Antibody Fv replacements against a VapC ribonuclease

The surface this antibody covers is mostly helical, with a few loop residues alongside, and it mixes charged side chains with hydrophobic ones. It belongs to a VapC toxin family PIN domain ribonuclease from Microbacterium.

Target sequence: MILLDTNVLIRLDAVRLPPADVALSAIAYSELQLGVERATDPALRRRRRNELMRLSALLEADWLPFDQAAADGYARLASRVILNRPARARSKDIMLAGHAYALGAAVLTFNPKDFELVSDEVEIIVPELR

Starting Fv: VH: QVQLQQSGAELVKPGASVKLSCKASGYTFTSYKTYWVKQRPGQGLEWIGEIDPKFDQTNFNEKFKSKATLTVDKSSSTAYMQLSSLTSEDSAVYYCTRGSDLAYWGQGTLVTVSA VL: DIQMTQSPASLSVSVGETVTITCRASENINDVLAWYQQKQGKSPQLLVYAASNLADGVPSRFSGSGSGTQYSLKINSLQSEDFGSYYCQHDYMGYLTFGGGTKLEIK

Binder residues carry H: or L: for the heavy or light chain, and target residues have no prefix. Numbering is sequential along each chain and follows no antibody scheme. All structures and binding outcomes here are computational predictions, reasonable guesses rather than measured results.

Step 1. Per the model, H:Lys33 to Arg with L:Val32 to Thr probably leaves recognition of the target about the same. The lysine's salt bridge to Asp13 goes, and the arginine sits near the like-charged Arg54. Threonine, similar in shape to valine, keeps the contacts with Asn7, Ile10 and Arg11. The starting design remains the baseline, the best design so far, on which each step builds.

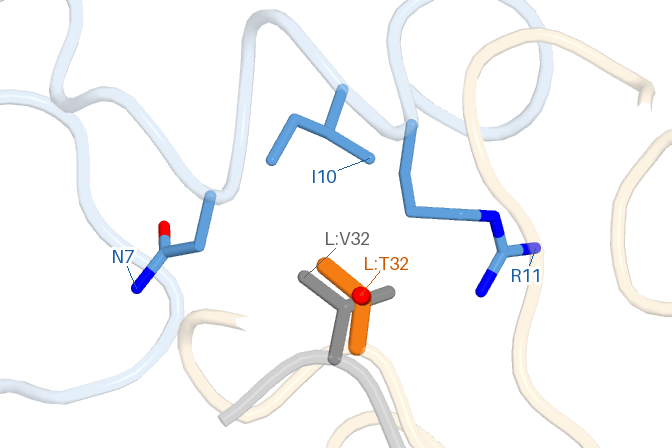
L:Val32 to Thr beside Asn7, Ile10 and Arg11, with the old side chain gray, the new one orange and target residues blue. Only one of the repeated predictions is pictured each time, with dashes for its possible hydrogen bonds; the discussion ignores those that don't recur across predictions.

Step 2. Adding H:Ser31 to Asp, H:Gly99 to Ala and H:Asp101 to Ile should make predicted binding tighter. Where the aspartate at H:101 meets only Leu129, isoleucine also reaches Arg11 and Ala14, and the new alanine rests against Ala14 too. Position H:31 keeps its backbone hydrogen bond to Arg130. Extra nonpolar contact plausibly outweighs the loss of the H:Lys33 salt bridge to Asp13, though no replacement is tested alone. All three enter the baseline.

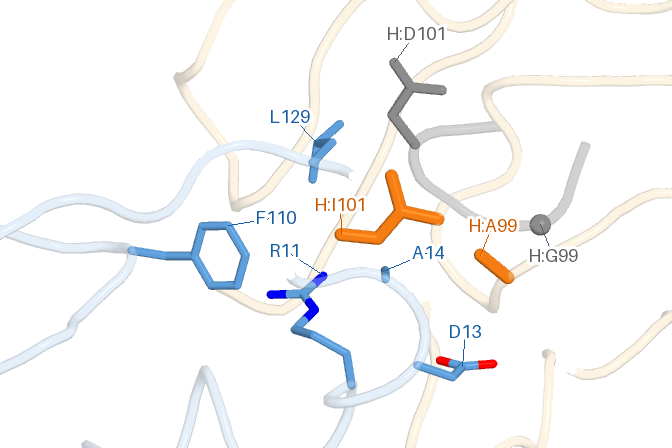
H:Asp101 to Ile and H:Gly99 to Ala, with Arg11, Asp13, Ala14, Phe110 and Leu129.

Step 3. For binding to the target, H:Tyr32 to Val with H:Gln57 to Leu is predicted to be beneficial. Valine keeps the contact with Arg130 and adds Asp13, while leucine gives up the glutamine's faint touch on Arg54. H:Lys33 and H:Asp52 settle against Arg54, and H:Lys33 gains a backbone hydrogen bond to Asp13 as H:Asp31 and L:Met93 lose theirs. The benefit may come from the loops reseating. Both replacements carry forward.

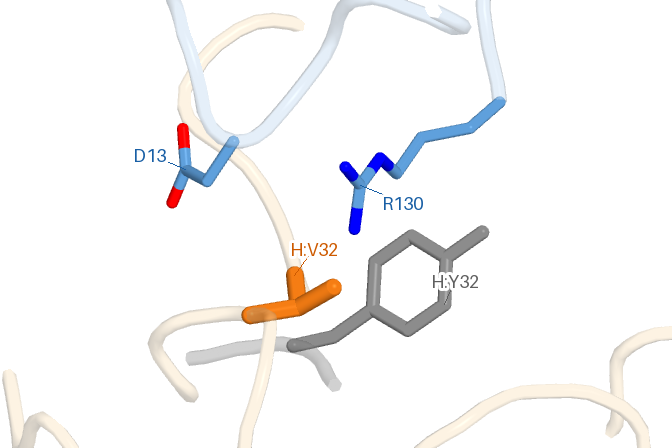
H:Tyr32 to Val, with Asp13 and Arg130.

Step 4. The model says L:Ser52 to Asp greatly weakens the interface. Serine has no stable target contact, and aspartate forms a salt bridge with Lys113, so the contacts do not explain the result. In general, a new ion pair need not repay the cost of taking charges out of water. The baseline keeps serine.

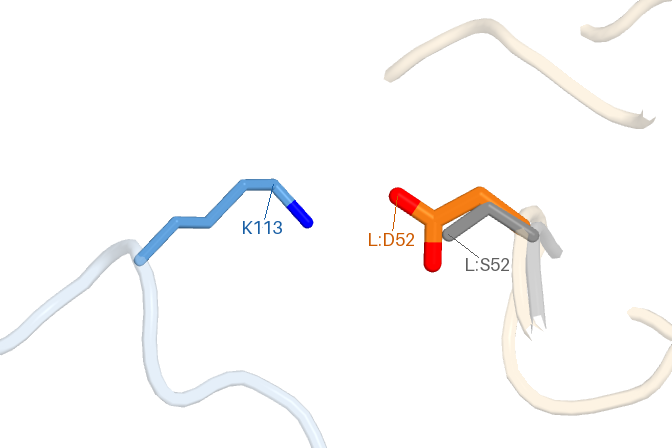
L:Ser52 to Asp, with Lys113.

Step 5. With H:Asp31 to Glu, L:Glu27 to Asp and L:Gln89 to Tyr, predicted affinity decreases. The new acids form salt bridges to Arg130 and Arg38 respectively, while tyrosine loses the glutamine's slight contact with Arg11. Elsewhere, H:Val32 leaves Arg130, L:Met93 leaves Leu55, and the L:Asp1 bridge to Arg47 breaks. These losses may outweigh the new pairs, and the set is dropped.

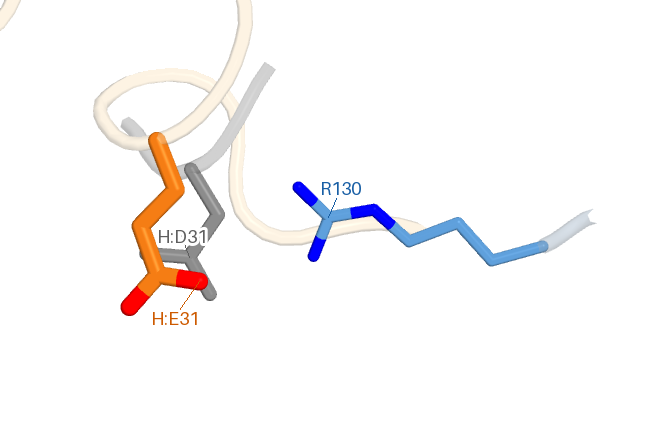
H:Asp31 to Glu, with Arg130.

Step 6. As for L:Asn53 to Leu, modelled binding improves. Asparagine grazes Phe110, and leucine grazes both Phe110 and Val126. A nonpolar side chain probably suits these hydrophobic neighbours better, although the contacts are light and H:Leu57 also comes to rest on Arg54. The gain belongs to this single replacement, which joins the baseline.

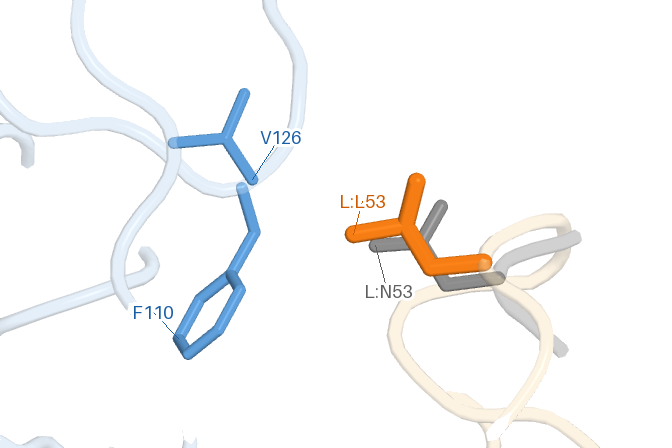
L:Asn53 to Leu, with Phe110 and Val126.

Step 7. Per the model, combining H:Lys33 to Ile, L:Val32 to Ile and L:Tyr95 to Thr probably impairs recognition. H:Lys33 by now pairs with Glu51 and lies along Arg54, and isoleucine loses both while keeping the backbone bond to Asp13. L:Ile32 touches the same residues as valine, and L:Thr95 trades packing against Arg47 for a hydrogen bond. The lost salt bridge is one possible cause. The baseline stands.

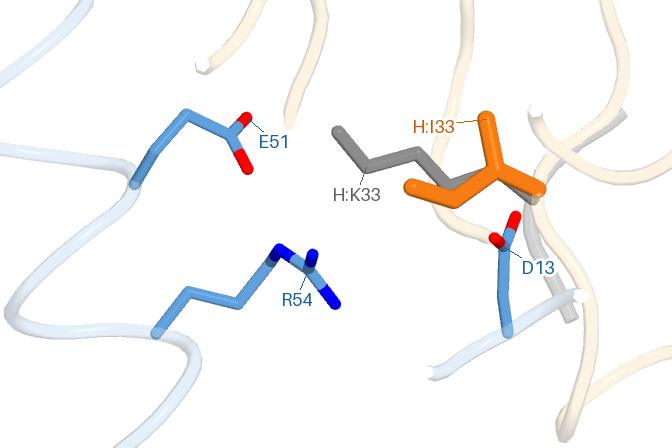
H:Lys33 to Ile, with Asp13, Glu51 and Arg54.

Step 8. Adding H:Lys33 to Arg, H:Tyr35 to Phe and H:Tyr104 to His is expected to make binding weaker. Arginine bridges both Asp13 and Glu51 but remains near Arg54. Phenylalanine loses a marginal contact with Asp13, and histidine brushes Arg130 as tyrosine does. H:Val32 comes away from Asp13 and Arg130, and H:Phe55 from Leu58, so lost packing may be the cost. None is kept.

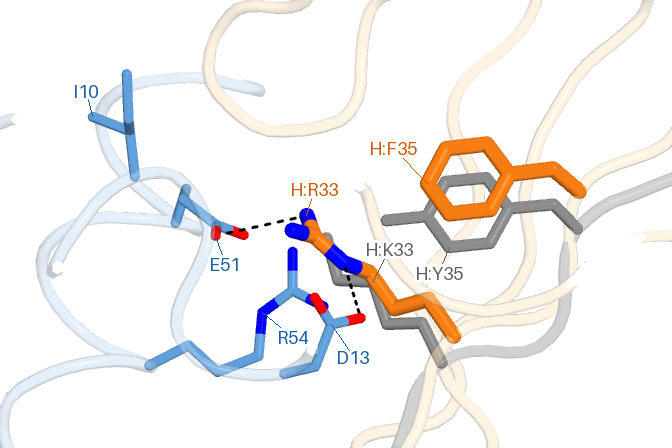
H:Lys33 to Arg and H:Tyr35 to Phe, with Ile10, Asp13, Glu51 and Arg54.

Step 9. For binding, the combination of L:Asp31 to Glu, L:Tyr49 to Arg and L:Asp91 to Ser is predicted to be very harmful. The model cannot place this variant reliably, so its contacts are unknown. In the baseline, L:Tyr49 lies against Phe110 and Leu129, L:Asp91 pairs with Arg11, and L:Asp31 just reaches Asn111. Putting a charge on that hydrophobic pair is a reasonable suspect, but unproven. All three are discarded.

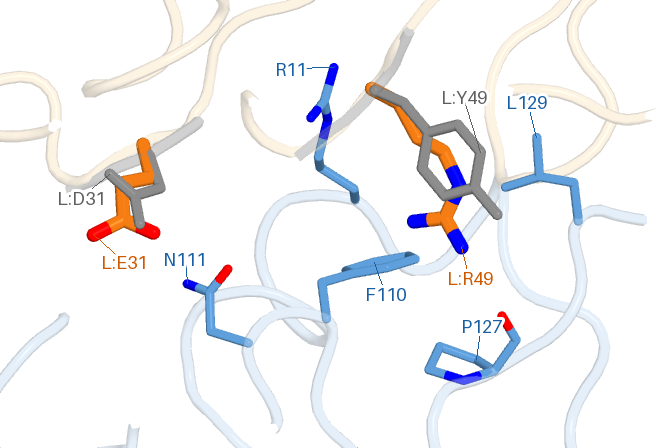
L:Tyr49 to Arg and L:Asp31 to Glu laid onto the earlier design's pose, with Arg11, Phe110, Asn111 and Leu129.

Step 10. The model says H:Phe55 to Asp, H:Ile101 to Leu and L:Ala50 to Ser together weaken the interface sharply. Aspartate loses the ring's contacts with Arg54, Ala57 and Leu58. Leucine holds Leu129 but not Arg11, Ala14 or Phe110, and serine only skims Phe110 where alanine sits against it. The binder shifts on the target, probably because several nonpolar contacts loosen at once. The baseline is unchanged.

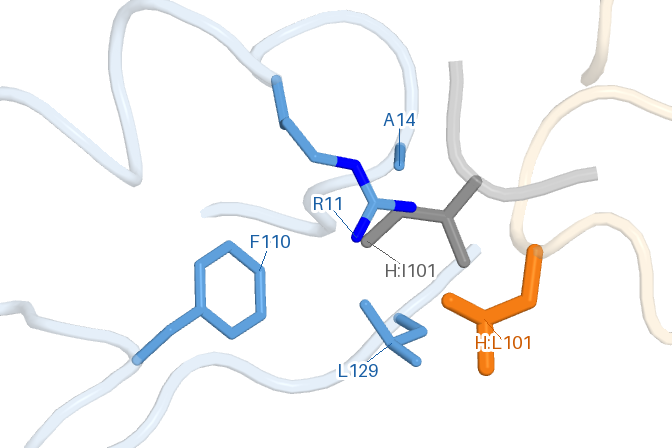
H:Ile101 to Leu, with Arg11, Ala14, Phe110 and Leu129.

Step 11. In the event of H:Lys33 to Arg plus L:Leu33 to Lys, affinity is expected to decrease. Arginine adds a salt bridge to Asp13, but H:Asp52 and H:Leu57 stop packing against Arg54, and H:Asn59 loses its hydrogen bond to Glu51. The new lysine lacks the leucine's slight touch on Arg11, and since this position usually faces into the antibody domain, its charge may disturb the loop. Neither is retained.

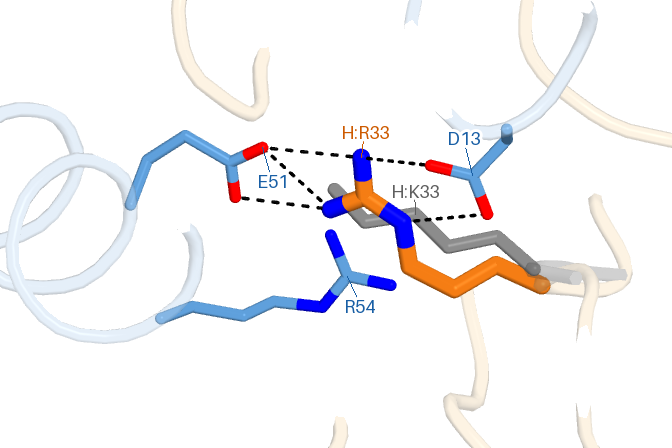
H:Lys33 to Arg, with Asp13, Glu51 and Arg54.

Step 12. On the matter of L:Asp31 to Tyr with L:Tyr49 to Ile, predicted binding suffers badly. No trustworthy arrangement of the complex emerges, as in step 9, which changes the same two positions. That suggests a need for the L:49 ring against Phe110 and Leu129, little room for a larger L:31 near Asn111, or both. The baseline stays.

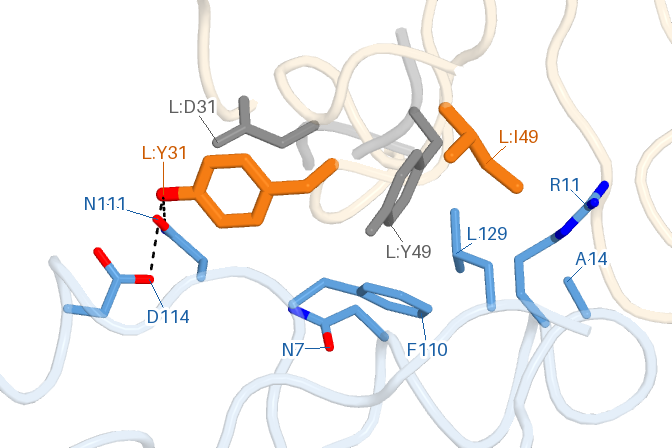
L:Tyr49 to Ile and L:Asp31 to Tyr, with target residues including Phe110, Asn111, Asp114 and Leu129.

Step 13. Per the model, H:Val32 to Tyr with L:Asp91 to Glu and L:Tyr92 to Phe probably impairs recognition severely. Glutamate keeps the charge but loses the salt bridge to Arg11. The other two look harmless locally, adding a hydrogen bond to Arg130 and a contact with Gly35. However, bonds from H:Lys33 to Asp13, H:Asn59 to Glu51 and L:Asp1 to Arg47 disappear, so extra bulk may be unseating the binder. The set is dropped.

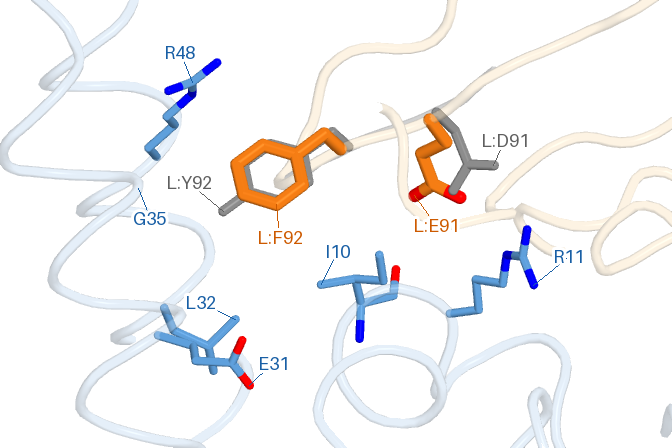
L:Tyr92 to Phe and L:Asp91 to Glu, with target residues including Ile10, Arg11, Gly35 and Arg48.

Step 14. Adding H:Asp52 to Ser and L:Ala50 to Leu is expected to make binding much weaker. Serine gives up the salt bridge to Arg54 and hardly reaches it, while leucine meets Phe110 as alanine does, with no new partner. Heavy-chain contacts with Arg130, Leu58 and Glu51 also go. Either the missing charge or the added bulk could be responsible, and neither replacement is kept.

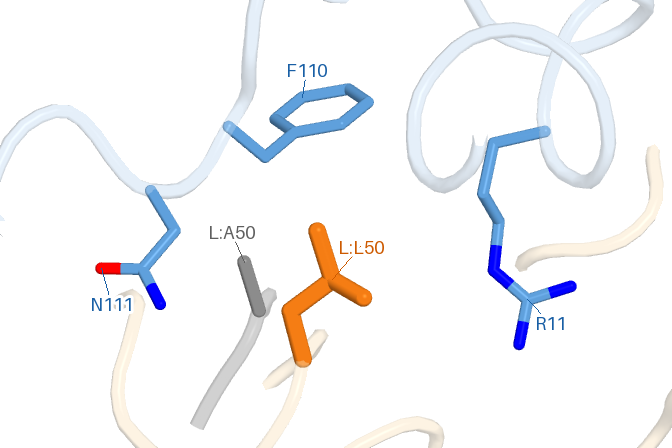
L:Ala50 to Leu, with Arg11, Phe110 and Asn111.

Step 15. The model says L:Val32 to Ile leaves the interface about as strong as before. Both side chains lie against Ile10 and Arg11, so the extra carbon seems tolerated without helping. This also hints that the decline in step 7 comes from the other replacements there. The baseline keeps valine.

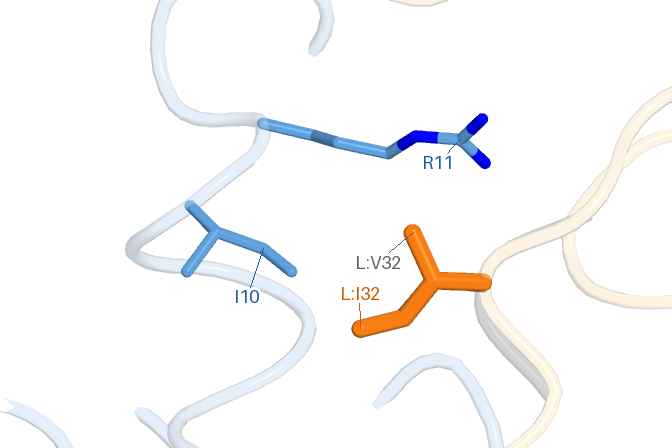
L:Val32 to Ile, with Ile10 and Arg11.

Step 16. With H:Leu57 to Phe, H:Ile101 to Ala and L:Tyr49 to Phe, computed affinity falls steeply. Alanine retains only Leu129 of the isoleucine's partners, and H:Ala99 loses Ala14. H:Phe57 meets Asn50 instead of Arg54, while L:Phe49 preserves the contacts with Phe110 and Leu129. Shortening H:101 looks the likeliest cause, though it is not isolated. The baseline holds.

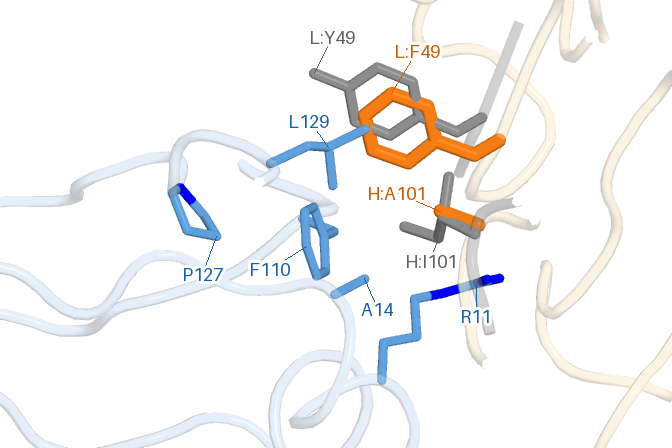
H:Ile101 to Ala and L:Tyr49 to Phe, with Arg11, Ala14, Phe110, Pro127 and Leu129.

Step 17. As for H:Leu102 to Met, L:Asp31 to Asn and L:Asp91 to Ala, predicted binding improves. Position H:102 still has no stable target contact, and L:31 still grazes Asn111. Alanine gives up the salt bridge to Arg11, but that arginine gains hydrogen bonds with L:Gln89 and, through a backbone group, H:Ser100. H:Tyr35 bonds to Asp13 as H:Lys33 loses its backbone bond there, and L:Met93 leaves Ile10. The new hydrogen bonds may more than cover the losses. All three carry forward and share the credit.

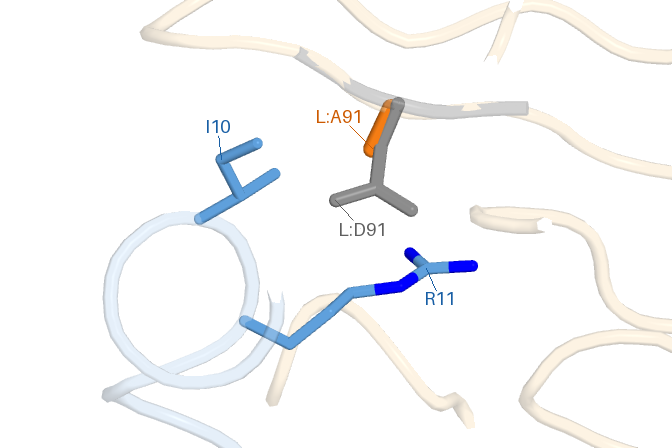
L:Asp91 to Ala, with Ile10 and Arg11.

The best design overall combines steps 2, 3, 6 and 17, and is predicted to bind far better than the start, with a confidently modelled interface.

Final Fv: VH: QVQLQQSGAELVKPGASVKLSCKASGYTFTDVKTYWVKQRPGQGLEWIGEIDPKFDLTNFNEKFKSKATLTVDKSSSTAYMQLSSLTSEDSAVYYCTRASIMAYWGQGTLVTVSA VL: DIQMTQSPASLSVSVGETVTITCRASENINNVLAWYQQKQGKSPQLLVYAASLLADGVPSRFSGSGSGTQYSLKINSLQSEDFGSYYCQHAYMGYLTFGGGTKLEIK

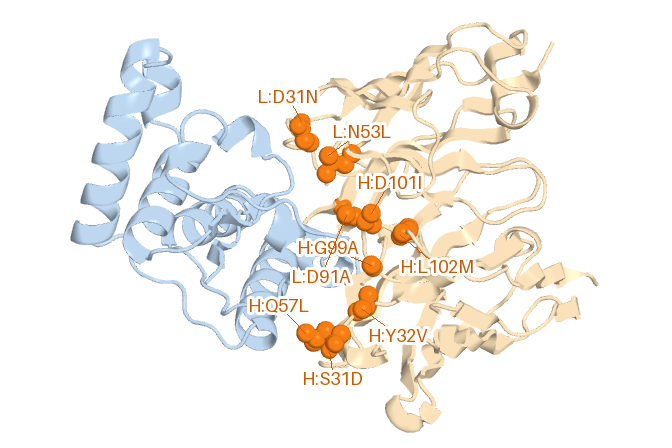
The whole final complex, with the target pale blue, the binder pale orange and side chains that differ from the start as orange spheres.

So what does this target want? The predictions favor well-fitted nonpolar contact around Arg11, Ala14, Phe110 and Leu129: isoleucine at H:101, alanines at H:99 and L:50, an aromatic ring at L:49, and leucine at L:53 on the edge. Valine at H:32 covers Asp13 and Arg130, and L:32 appears to accept valine, isoleucine or threonine. Only the L:53 gain is isolated, so most of these preferences are inferred from grouped replacements.

Along the stretch from Arg47 to Leu58, the favored design pairs H:Lys33 with Glu51, H:Asp52 with Arg54 and L:Asp1 with Arg47. H:Asn59 hydrogen-bonds to Glu51, while H:Phe55 and L:Met93 cover the leucines. Over at Arg11, neutral hydrogen-bond partners appear to suffice, with alanine at L:91.

The predictions disfavor sets that remove the ring at L:49 or H:55, replace H:Ile101, or strip the charge from H:33 or H:52, as well as aspartate alone at L:52. They also give little reason to chase extra salt bridges, since several variants gain one and still have weaker predicted binding.